The starting design is a 64-residue minibinder directed at a bacterial holo-[acyl-carrier-protein] synthase.

Target sequence: MTNIGIDLVKISRIQHAVERWGDRFLKRVFSSQEIDYCYQKKGRAIYASLAARFAAKEAFIKAVSEHVQEPVSWKDCEIGILEGGKPTLLVSECFRKQLFDANLQVSLSHDGDYAIALVFLNIQSHK

Starting binder sequence: VSDDDTPAAREGRARIRRLLREYVPDADDELIRGIAGYVVGHFPSAERAVAVVRRLLDNLRAQR

Co-folded model of the target and the binder:
């Protein structure tokens, strides 16, 4: 069984939120590792990277919410970076057991003022 | 009337559905149509919508 989440986020919306609320916004949505990674970039690329991760978290919520028993929040997944710069989904302990046999994939990009993410959830039929 | 009724929008949605189906042959038809409509609806042109979906899927293929 395969489910797909998609989300688009305006990069300028994320930039405005950071300018308005600073660390309160950042720490509410992102892990310290995500913040550190994004802020190694320069200029608009910081906000594009944050927006892509926000879109990925929203896409994750869309992809998994019907397959788990608790509400899913932004901090229930973290976008990590594998060798070579490939993004990966790190799932919170709360949902790791419920998604144990699932394969999760994430893809991020942006176009103009939009960041876009796809999350694929593949649940193998078993037992 | 939205741009969803134009020939370009209809073709863009169809192309996105084919791209998604190629990556996920067993995905639900309603899900695929919903995603295609969502992307085409958010971009100023169907061409950009198709291009961004192709890029997202190409990224995933590089991971396989």
């Amino acid at each position: 069984m395969t489910n797909i989440g998609i989300d688009l986020v305006k990069i300028s919306r994320i930039q405005h939120a950071v300018e308005r609320w600073g660390d309160r916004f950042l720490k509410r949505v992102f892990s310290s590792q995500e913040i550190d990674y994004c802020y190694q970039k320069k200029g608009r690329a910081i906000y594009a990277s944050l927006a892509a991760r926000f879109a990925a978290k929203e896409a994750f919520i869309k992809a998994v919410s019907e397959h788990v028993q608790e509400p899913v929040s932004w901090k229930d997944c973290e976008i990590g970076i594998l060798e070579g710069g490939k993004p990966t989904l790190l799932v919170s302990e709360c949902f790791r057991k419920q998604l144990f046999d699932a394969n999760l994939q994430v893809s991020l990009s942006h176009d103009g003022d939009y960041a876009i993410a796809l999350v694929f959830l593949n649940i193998q039929s078993h037992k | 009337v939205s741009d969803d009724d134009t020939p370009a929008a209809r073709e863009g949605r169809a192309r996105i559905r084919r791209l998604l189906r190629e990556y996920v042959p067993d995905a639900d038809d309603e899900l695929i149509r919903g995603i295609a409509g969502y992307v085409v609806g958010h971009f100023p042109s169907a061409e950009r919508a198709v291009a961004v979906v192709r890029r997202l899927l190409d990224n995933l293929r590089a991971q396989r």

The binder's three helices sit against a face of the target made mostly of strands. In helix 1, Tyr23 reaches target Gln105 and Phe120. Helix 2 lays Leu31, Ile35 and Tyr38 along the target strand from Asn3 to Leu8. Helix 3 follows the target from Gln105 to Asp111, with binder Leu56 in the middle. Every structure and binding outcome here is computed rather than measured.

## Mutant 1: position 43

Could p.Phe43Met give the binder a tighter hold on the target? Yes, a tighter hold is predicted.

In the loop after helix 2, Phe43 rests against target Leu8, Asp111 and Ile116. Methionine keeps Leu8 and Asp111 but trades Ile116 for Tyr114. A flexible nonpolar chain may fit this spot better than a rigid ring. This mutant becomes the running best.

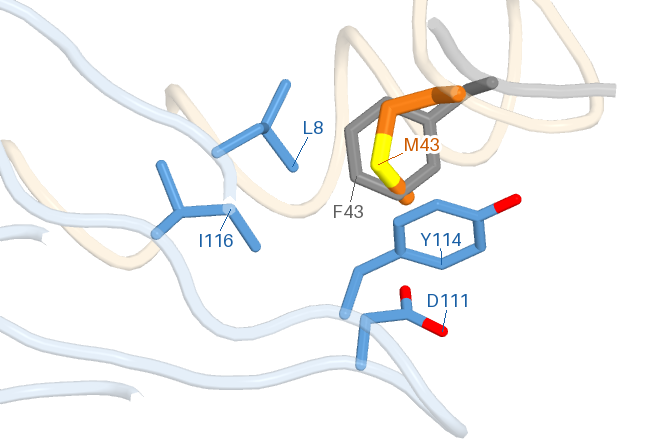
The p.Phe43Met site, with the old side chain gray, the new one orange and target Leu8, Asp111, Tyr114 and Ile116 blue. Here and below, any dashes link polar atoms that lie close in one sampled model; the text goes by what most predictions agree on, which may be fewer bonds.

## Mutant 2: positions 2, 6, 23 and 24

Does p.Ser2Pro + p.Thr6Ser + p.Tyr23Phe + p.Val24Ala make this a better binder? Yes, the prediction says it does.

Binder positions 2 and 6 stay clear of the target. Without its hydroxyl, Phe23 loses the hydrogen bond to target Gln105 but still meets Phe120. Ala24 only grazes target Thr2 and Phe120, which valine leaned on. Elsewhere, binder Asn59 gains a hydrogen bond to target Ser107, while Leu57 and Leu60 leave target Phe120. No single substitution can take the credit, and all four join p.Phe43Met in the running best.

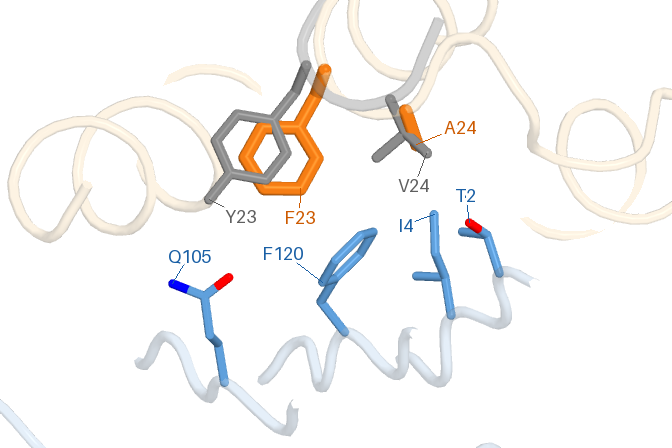
Substitutions p.Val24Ala and p.Tyr23Phe with target Thr2, Ile4, Gln105 and Phe120.

## Mutant 3: positions 48, 56, 60 and 63

Should I expect p.Arg48Gln + p.Leu56Ile + p.Leu60Phe + p.Gln63Pro to boost binding? No, expect a decline.

Gln48 loses arginine's salt bridge to target Asp111. Ile56 keeps leucine's partners, Phe60 additionally reaches target Leu118 and Phe120, and Pro63 gives up glutamine's faint contacts. Proline and the beta-branched isoleucine both suit helices less well, so helix 3 may suffer, but the cause is not isolated. The running best stands.

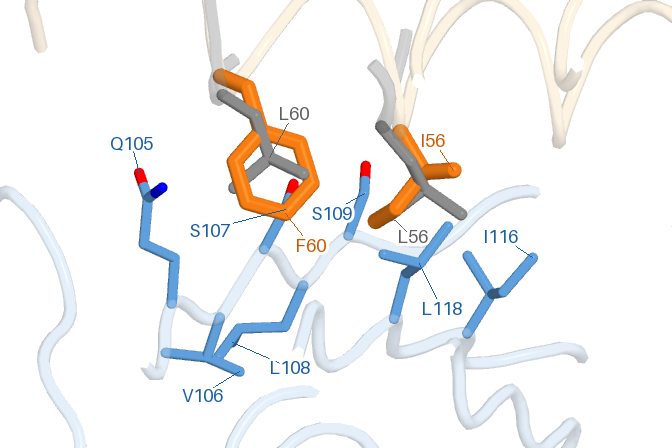
Substitutions p.Leu56Ile and p.Leu60Phe with target Gln105 to Ser109, Ile116 and Leu118.

## Mutant 4: positions 20, 27, 60 and 63

Could p.Leu20Gly + p.Ala27Val + p.Leu60Thr + p.Gln63Glu tighten the hold? No, the modelled hold is far looser.

Val27 settles against target Thr2 and Ile4, and Glu63 forms a salt bridge with target Lys86. However, Thr60 leaves target Gln105, Val106 and Ser107 for Phe120, and Gly20 loses a light touch on target Ile4. Removing two leucines plausibly costs both interface packing and helix stability. The set is dropped.

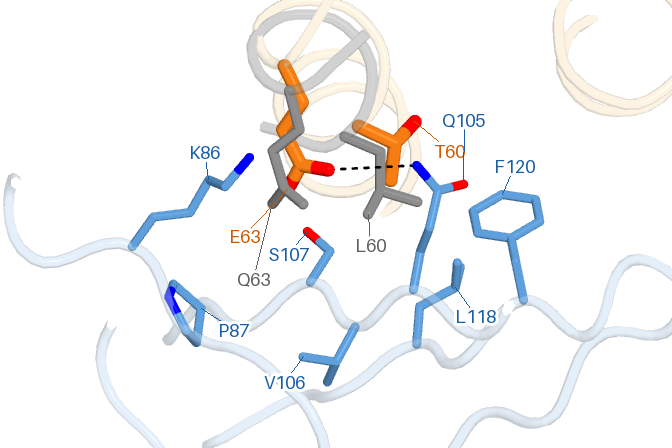
Substitutions p.Leu60Thr and p.Gln63Glu with target Lys86, Gln105 to Ser107 and Phe120.

## Mutant 5: positions 24, 35, 55 and 60

Does p.Ala24Ile + p.Ile35Met + p.Arg55Lys + p.Leu60Asp improve the binder? No, it is predicted to be much worse.

Ile24 presses on target Ile4 and Phe120, and Met35 keeps target Ile4 and Ile6. Lys55 retains arginine's hydrogen bond to the target His110 backbone but not the one to Ser109. Asp60 hydrogen-bonds to target Ser107 while abandoning Gln105 and Val106. A charge in leucine's place is a likely culprit, though unproven among four substitutions. None is kept.

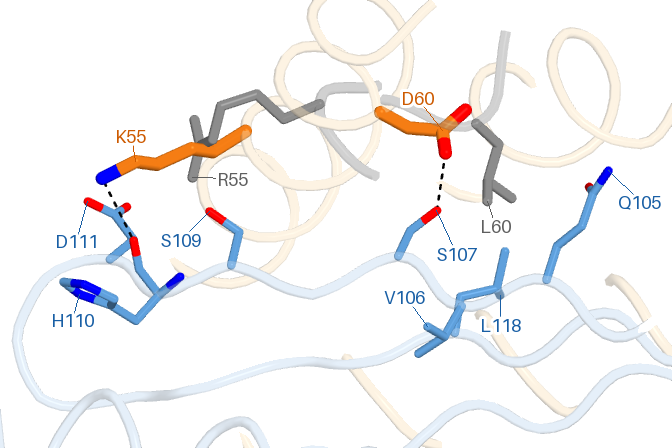
Substitutions p.Leu60Asp and p.Arg55Lys with target Gln105 to Ser107 and Ser109 to Asp111.

## Mutant 6: position 56

Should I expect p.Leu56Lys to boost binding? No, expect a steep decline.

Binder Leu56 nestles among target Ser107, Leu108, Ser109, Ile116 and Leu118, and its backbone hydrogen-bonds to Ser107. Lysine keeps most of that packing and bonds to Ser109, but the backbone bond goes, as does binder Arg55's bond to Ser109. Burying a charge beside nonpolar side chains probably costs more than a hydrogen bond repays. Leucine stays.

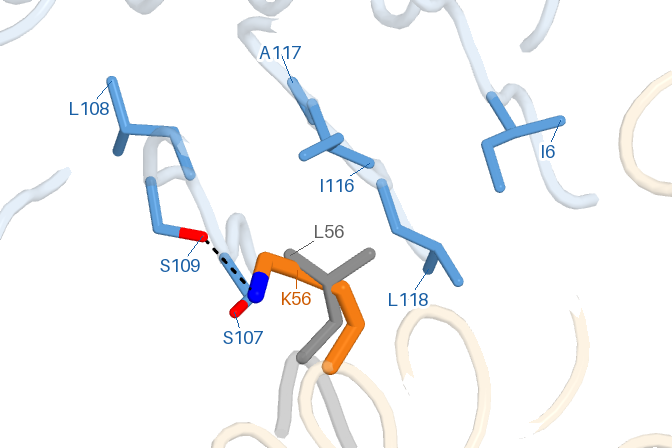
Substitution p.Leu56Lys with target Ser107 to Ser109, Ile116 and Leu118.

## Mutant 7: position 56

Could p.Leu56Tyr give a tighter hold? No, a far looser one is predicted.

The mutant cannot be placed reliably on the target, so there are no new contacts to read. Tyrosine's ring may simply be too large for the space leucine fills between target Ser107, Ser109, Ile116 and Leu118. The running best is unchanged.

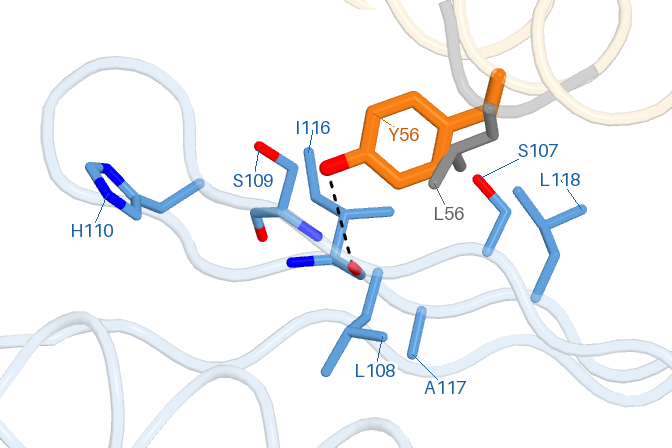
Substitution p.Leu56Tyr with target Ser107 to His110 and Ile116 to Leu118.

## Mutant 8: position 57

Does p.Leu57Trp make a better binder? No, the model gives a worse one.

Binder Leu57 only brushes target Leu118, and tryptophan finds no lasting partner. Nearby, binder Asn59 loses its bond to target Ser107, and Leu60 lifts off target Gln105 and Val106. The bulky ring may displace helix 3, at a cost that new contacts elsewhere do not cover. It is not kept.

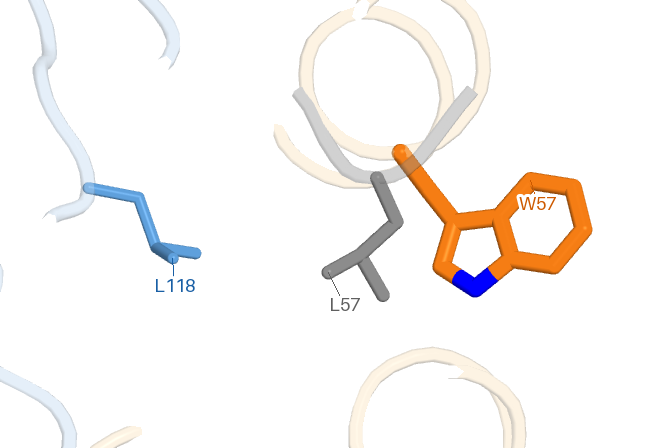
Substitution p.Leu57Trp with target Leu118.

## Mutant 9: position 59

Should I expect p.Asn59Thr to boost binding? No, expect little change.

In helix 3, Asn59 hydrogen-bonds to target Ser107 and the Leu108 backbone, whereas threonine merely skims Ser107. Those bonds apparently add little, perhaps because water can satisfy the same groups. The running best keeps asparagine.

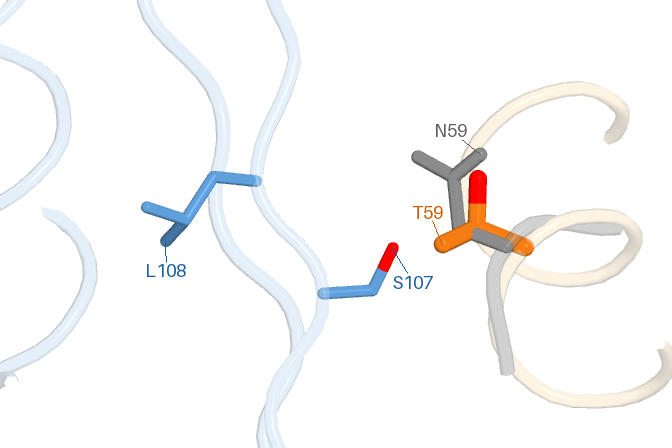
Substitution p.Asn59Thr with target Ser107 and Leu108.

## Mutant 10: position 59

Could p.Asn59Phe tighten the hold? No, the computed hold stays similar.

Phenylalanine also forfeits asparagine's hydrogen bonds and lies only lightly against target Ser107, Leu108 and Ser109. Tolerance of both a small polar group and a large ring suggests an open position with no pocket to fill. Asn59 remains.

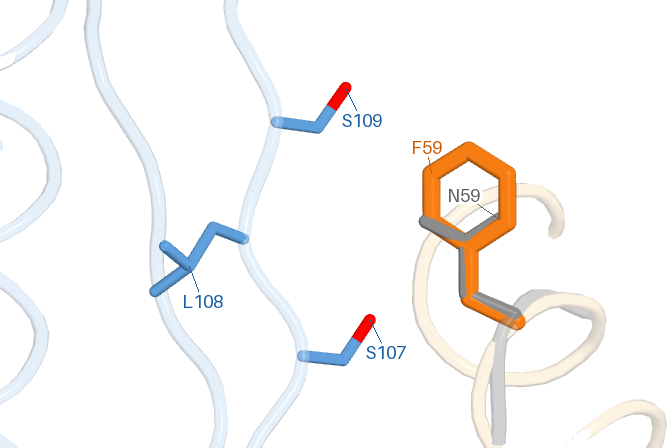
Substitution p.Asn59Phe with target Ser107, Leu108 and Ser109.

## Mutant 11: position 31

Does p.Leu31Ala improve the binder? No, it is predicted to be worse.

From helix 2, Leu31 covers target Asn3 and Ile4, which alanine is too short to reach. The binder's neighboring loop picks up target Met1 and Thr2, but this does not appear to replace the lost nonpolar cover. Leu31 is retained.

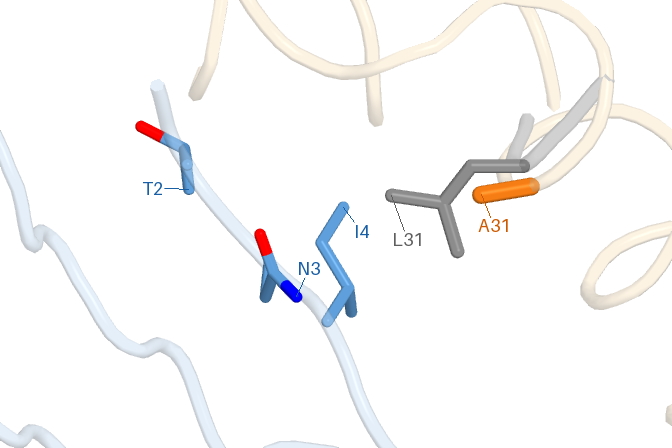
Substitution p.Leu31Ala with target Thr2, Asn3 and Ile4.

## Mutant 12: position 55

Should I expect p.Arg55Met to boost binding? No, expect about the same binding.

Binder Arg55 hydrogen-bonds to target Ser109 and the His110 backbone. Methionine makes neither bond and only grazes Ser109, so neither the bonds nor the positive charge seems essential. The running best stands.

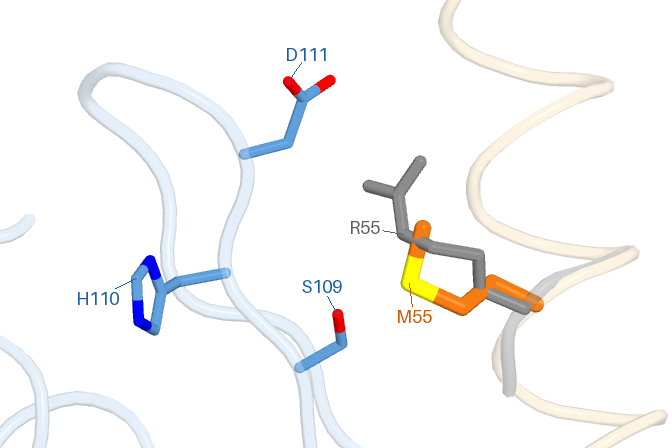
Substitution p.Arg55Met with target Ser109, His110 and Asp111.

## Mutant 13: position 56

Could p.Leu56Gln give a tighter hold? No, a looser hold is predicted.

Glutamine hydrogen-bonds to target Ser107 and the Ile116 backbone and still meets Ile116 and Leu118, but loses leucine's packing with Leu108 and Ser109. Binder Arg55 and Asn59 also lose bonds to that strand. Being neutral and modest in size may explain why it does less harm than lysine or tyrosine, yet the site seems to prefer a nonpolar occupant. Leucine stays.

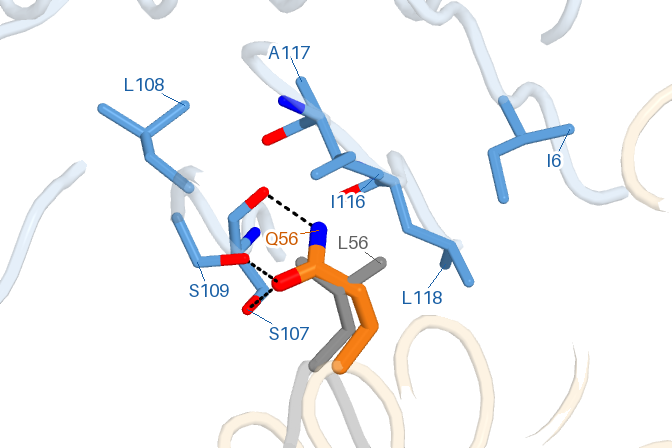
Substitution p.Leu56Gln with target Ser107 to Ser109, Ile116 and Leu118.

## Mutant 14: positions 24, 31, 38 and 63

Does p.Ala24Phe + p.Leu31Ala + p.Tyr38Leu + p.Gln63Arg make a better binder? No, the prediction is for a worse one.

Phe24 spreads over target Thr2, Ile4 and Phe120, and Arg63 bonds to the target backbone at Pro87 and Val106. Leu38 keeps target Ile6 and Leu8 but lacks tyrosine's hydrogen bonds to Asp7 and the Leu8 backbone. Ala31 again loses its contacts, and since it is unfavorable alone, the decline cannot be pinned on Leu38. The set is discarded.

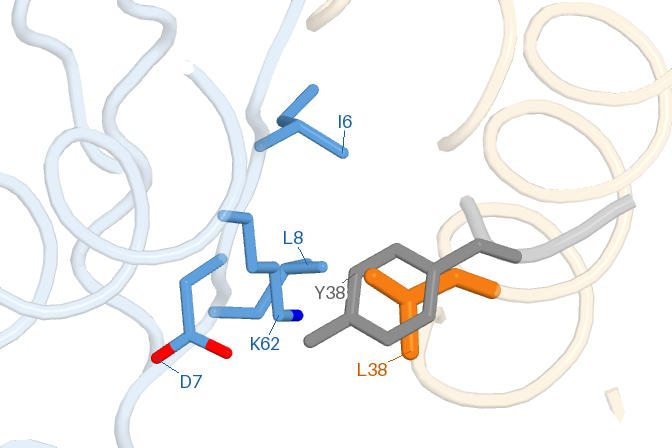
Substitution p.Tyr38Leu with target Ile6, Asp7, Leu8 and Lys62.

## Mutant 15: positions 23, 31, 48 and 60

Should I expect p.Phe23Trp + p.Leu31Lys + p.Arg48Ala + p.Leu60Gln to boost binding? No, expect a large decline.

Trp23 still meets target Phe120, while Ala48 loses the salt bridge to target Asp111. Lys31 swaps leucine's packing for a hydrogen bond to target Asn3 and a salt bridge to Glu66. Gln60 bonds to the target Val106 backbone but leaves Gln105. New polar links probably fail to make up for two lost leucines, though the effects cannot be separated. None carries forward.

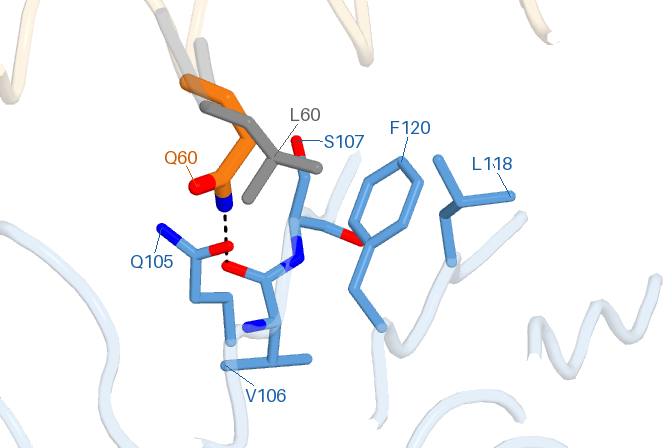
Substitution p.Leu60Gln with target Gln105 to Ser107, Leu118 and Phe120.

## Mutant 16: position 48

Could p.Arg48Gln tighten the hold? No, the modelled hold stays similar.

Arginine's salt bridge to target Asp111 fades to a slight touch, and binder Met43 also parts from Asp111. The bridge seems dispensable, as exposed ones often are, which suggests that mutant 3's decline involves its other substitutions. Arg48 stays.

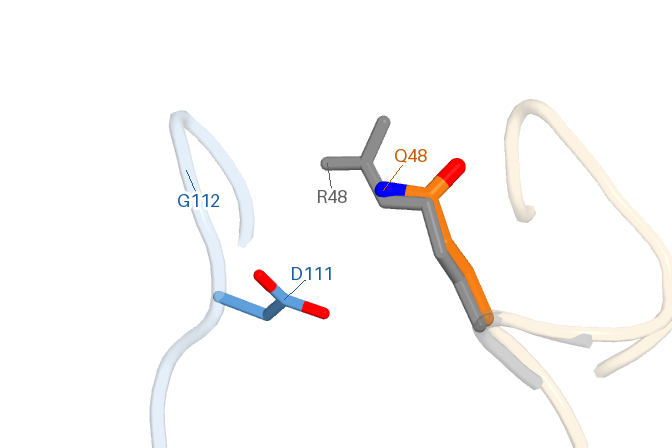
Substitution p.Arg48Gln with target Asp111 and Gly112.

## Mutant 17: position 55

Does p.Arg55Lys make this a better binder? No, it is predicted to be about the same.

Lysine keeps the charge but only brushes target Ser109 and His110, without arginine's hydrogen bonds. Like methionine, it points to a tolerant position, so this substitution alone is unlikely to explain mutant 5. The running best is unchanged.

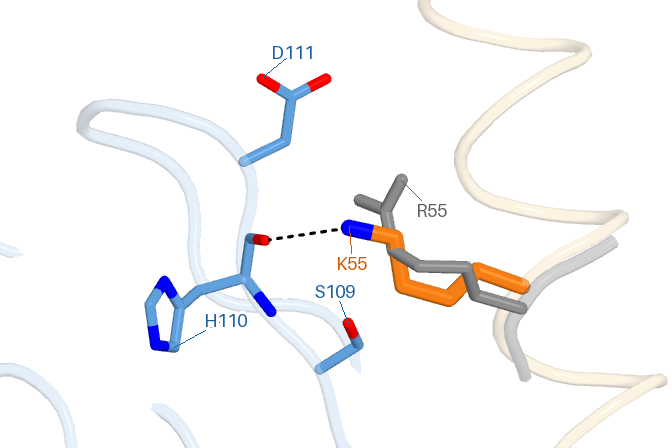
Substitution p.Arg55Lys with target Ser109, His110 and Asp111.

## The resulting design

The best design overall is mutant 2, carrying p.Ser2Pro + p.Thr6Ser + p.Tyr23Phe + p.Val24Ala + p.Phe43Met. It is predicted to bind far better than the start, and its interface is modelled with confidence.

Final binder sequence: VPDDDSPAAREGRARIRRLLREFAPDADDELIRGIAGYVVGHMPSAERAVAVVRRLLDNLRAQR

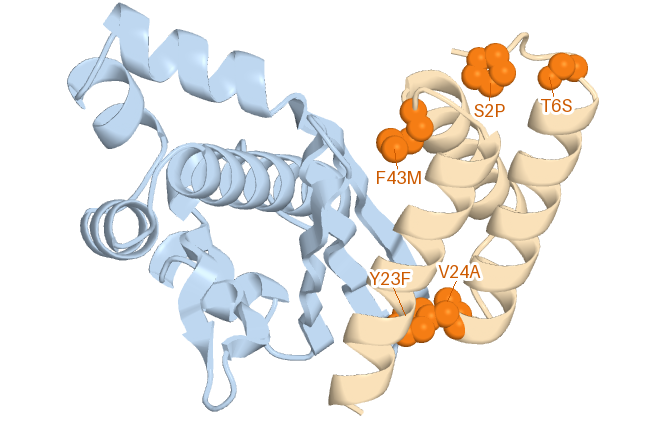
The whole final complex, with the target pale blue, the binder pale orange and side chains that differ from the start as orange spheres.

## What this target wants

The predictions favor well-fitted nonpolar side chains against the target's strands. The clearest case is binder Leu56, beside target Ile116 and Leu118, where charged, polar and aromatic replacements all fare worse. They also favor Leu31 over alanine against target Asn3 and Ile4, and Met43 over phenylalanine near target Leu8 and Tyr114.

Binder Leu60 probably matters too, since every mutant giving it a polar or charged replacement is predicted to be far worse, though always alongside other substitutions. Binder Phe23 against target Phe120, and Ile35 and Tyr38 along target Ile4 to Leu8, also contribute to the interface, but are not tested singly.

Binder positions 48, 55 and 59 can each lose their salt bridge or hydrogen bonds with little predicted cost. The predictions disfavor extra bulk at binder positions 56 and 57, shortening Leu31, and trading the leucines' packing for new polar contacts.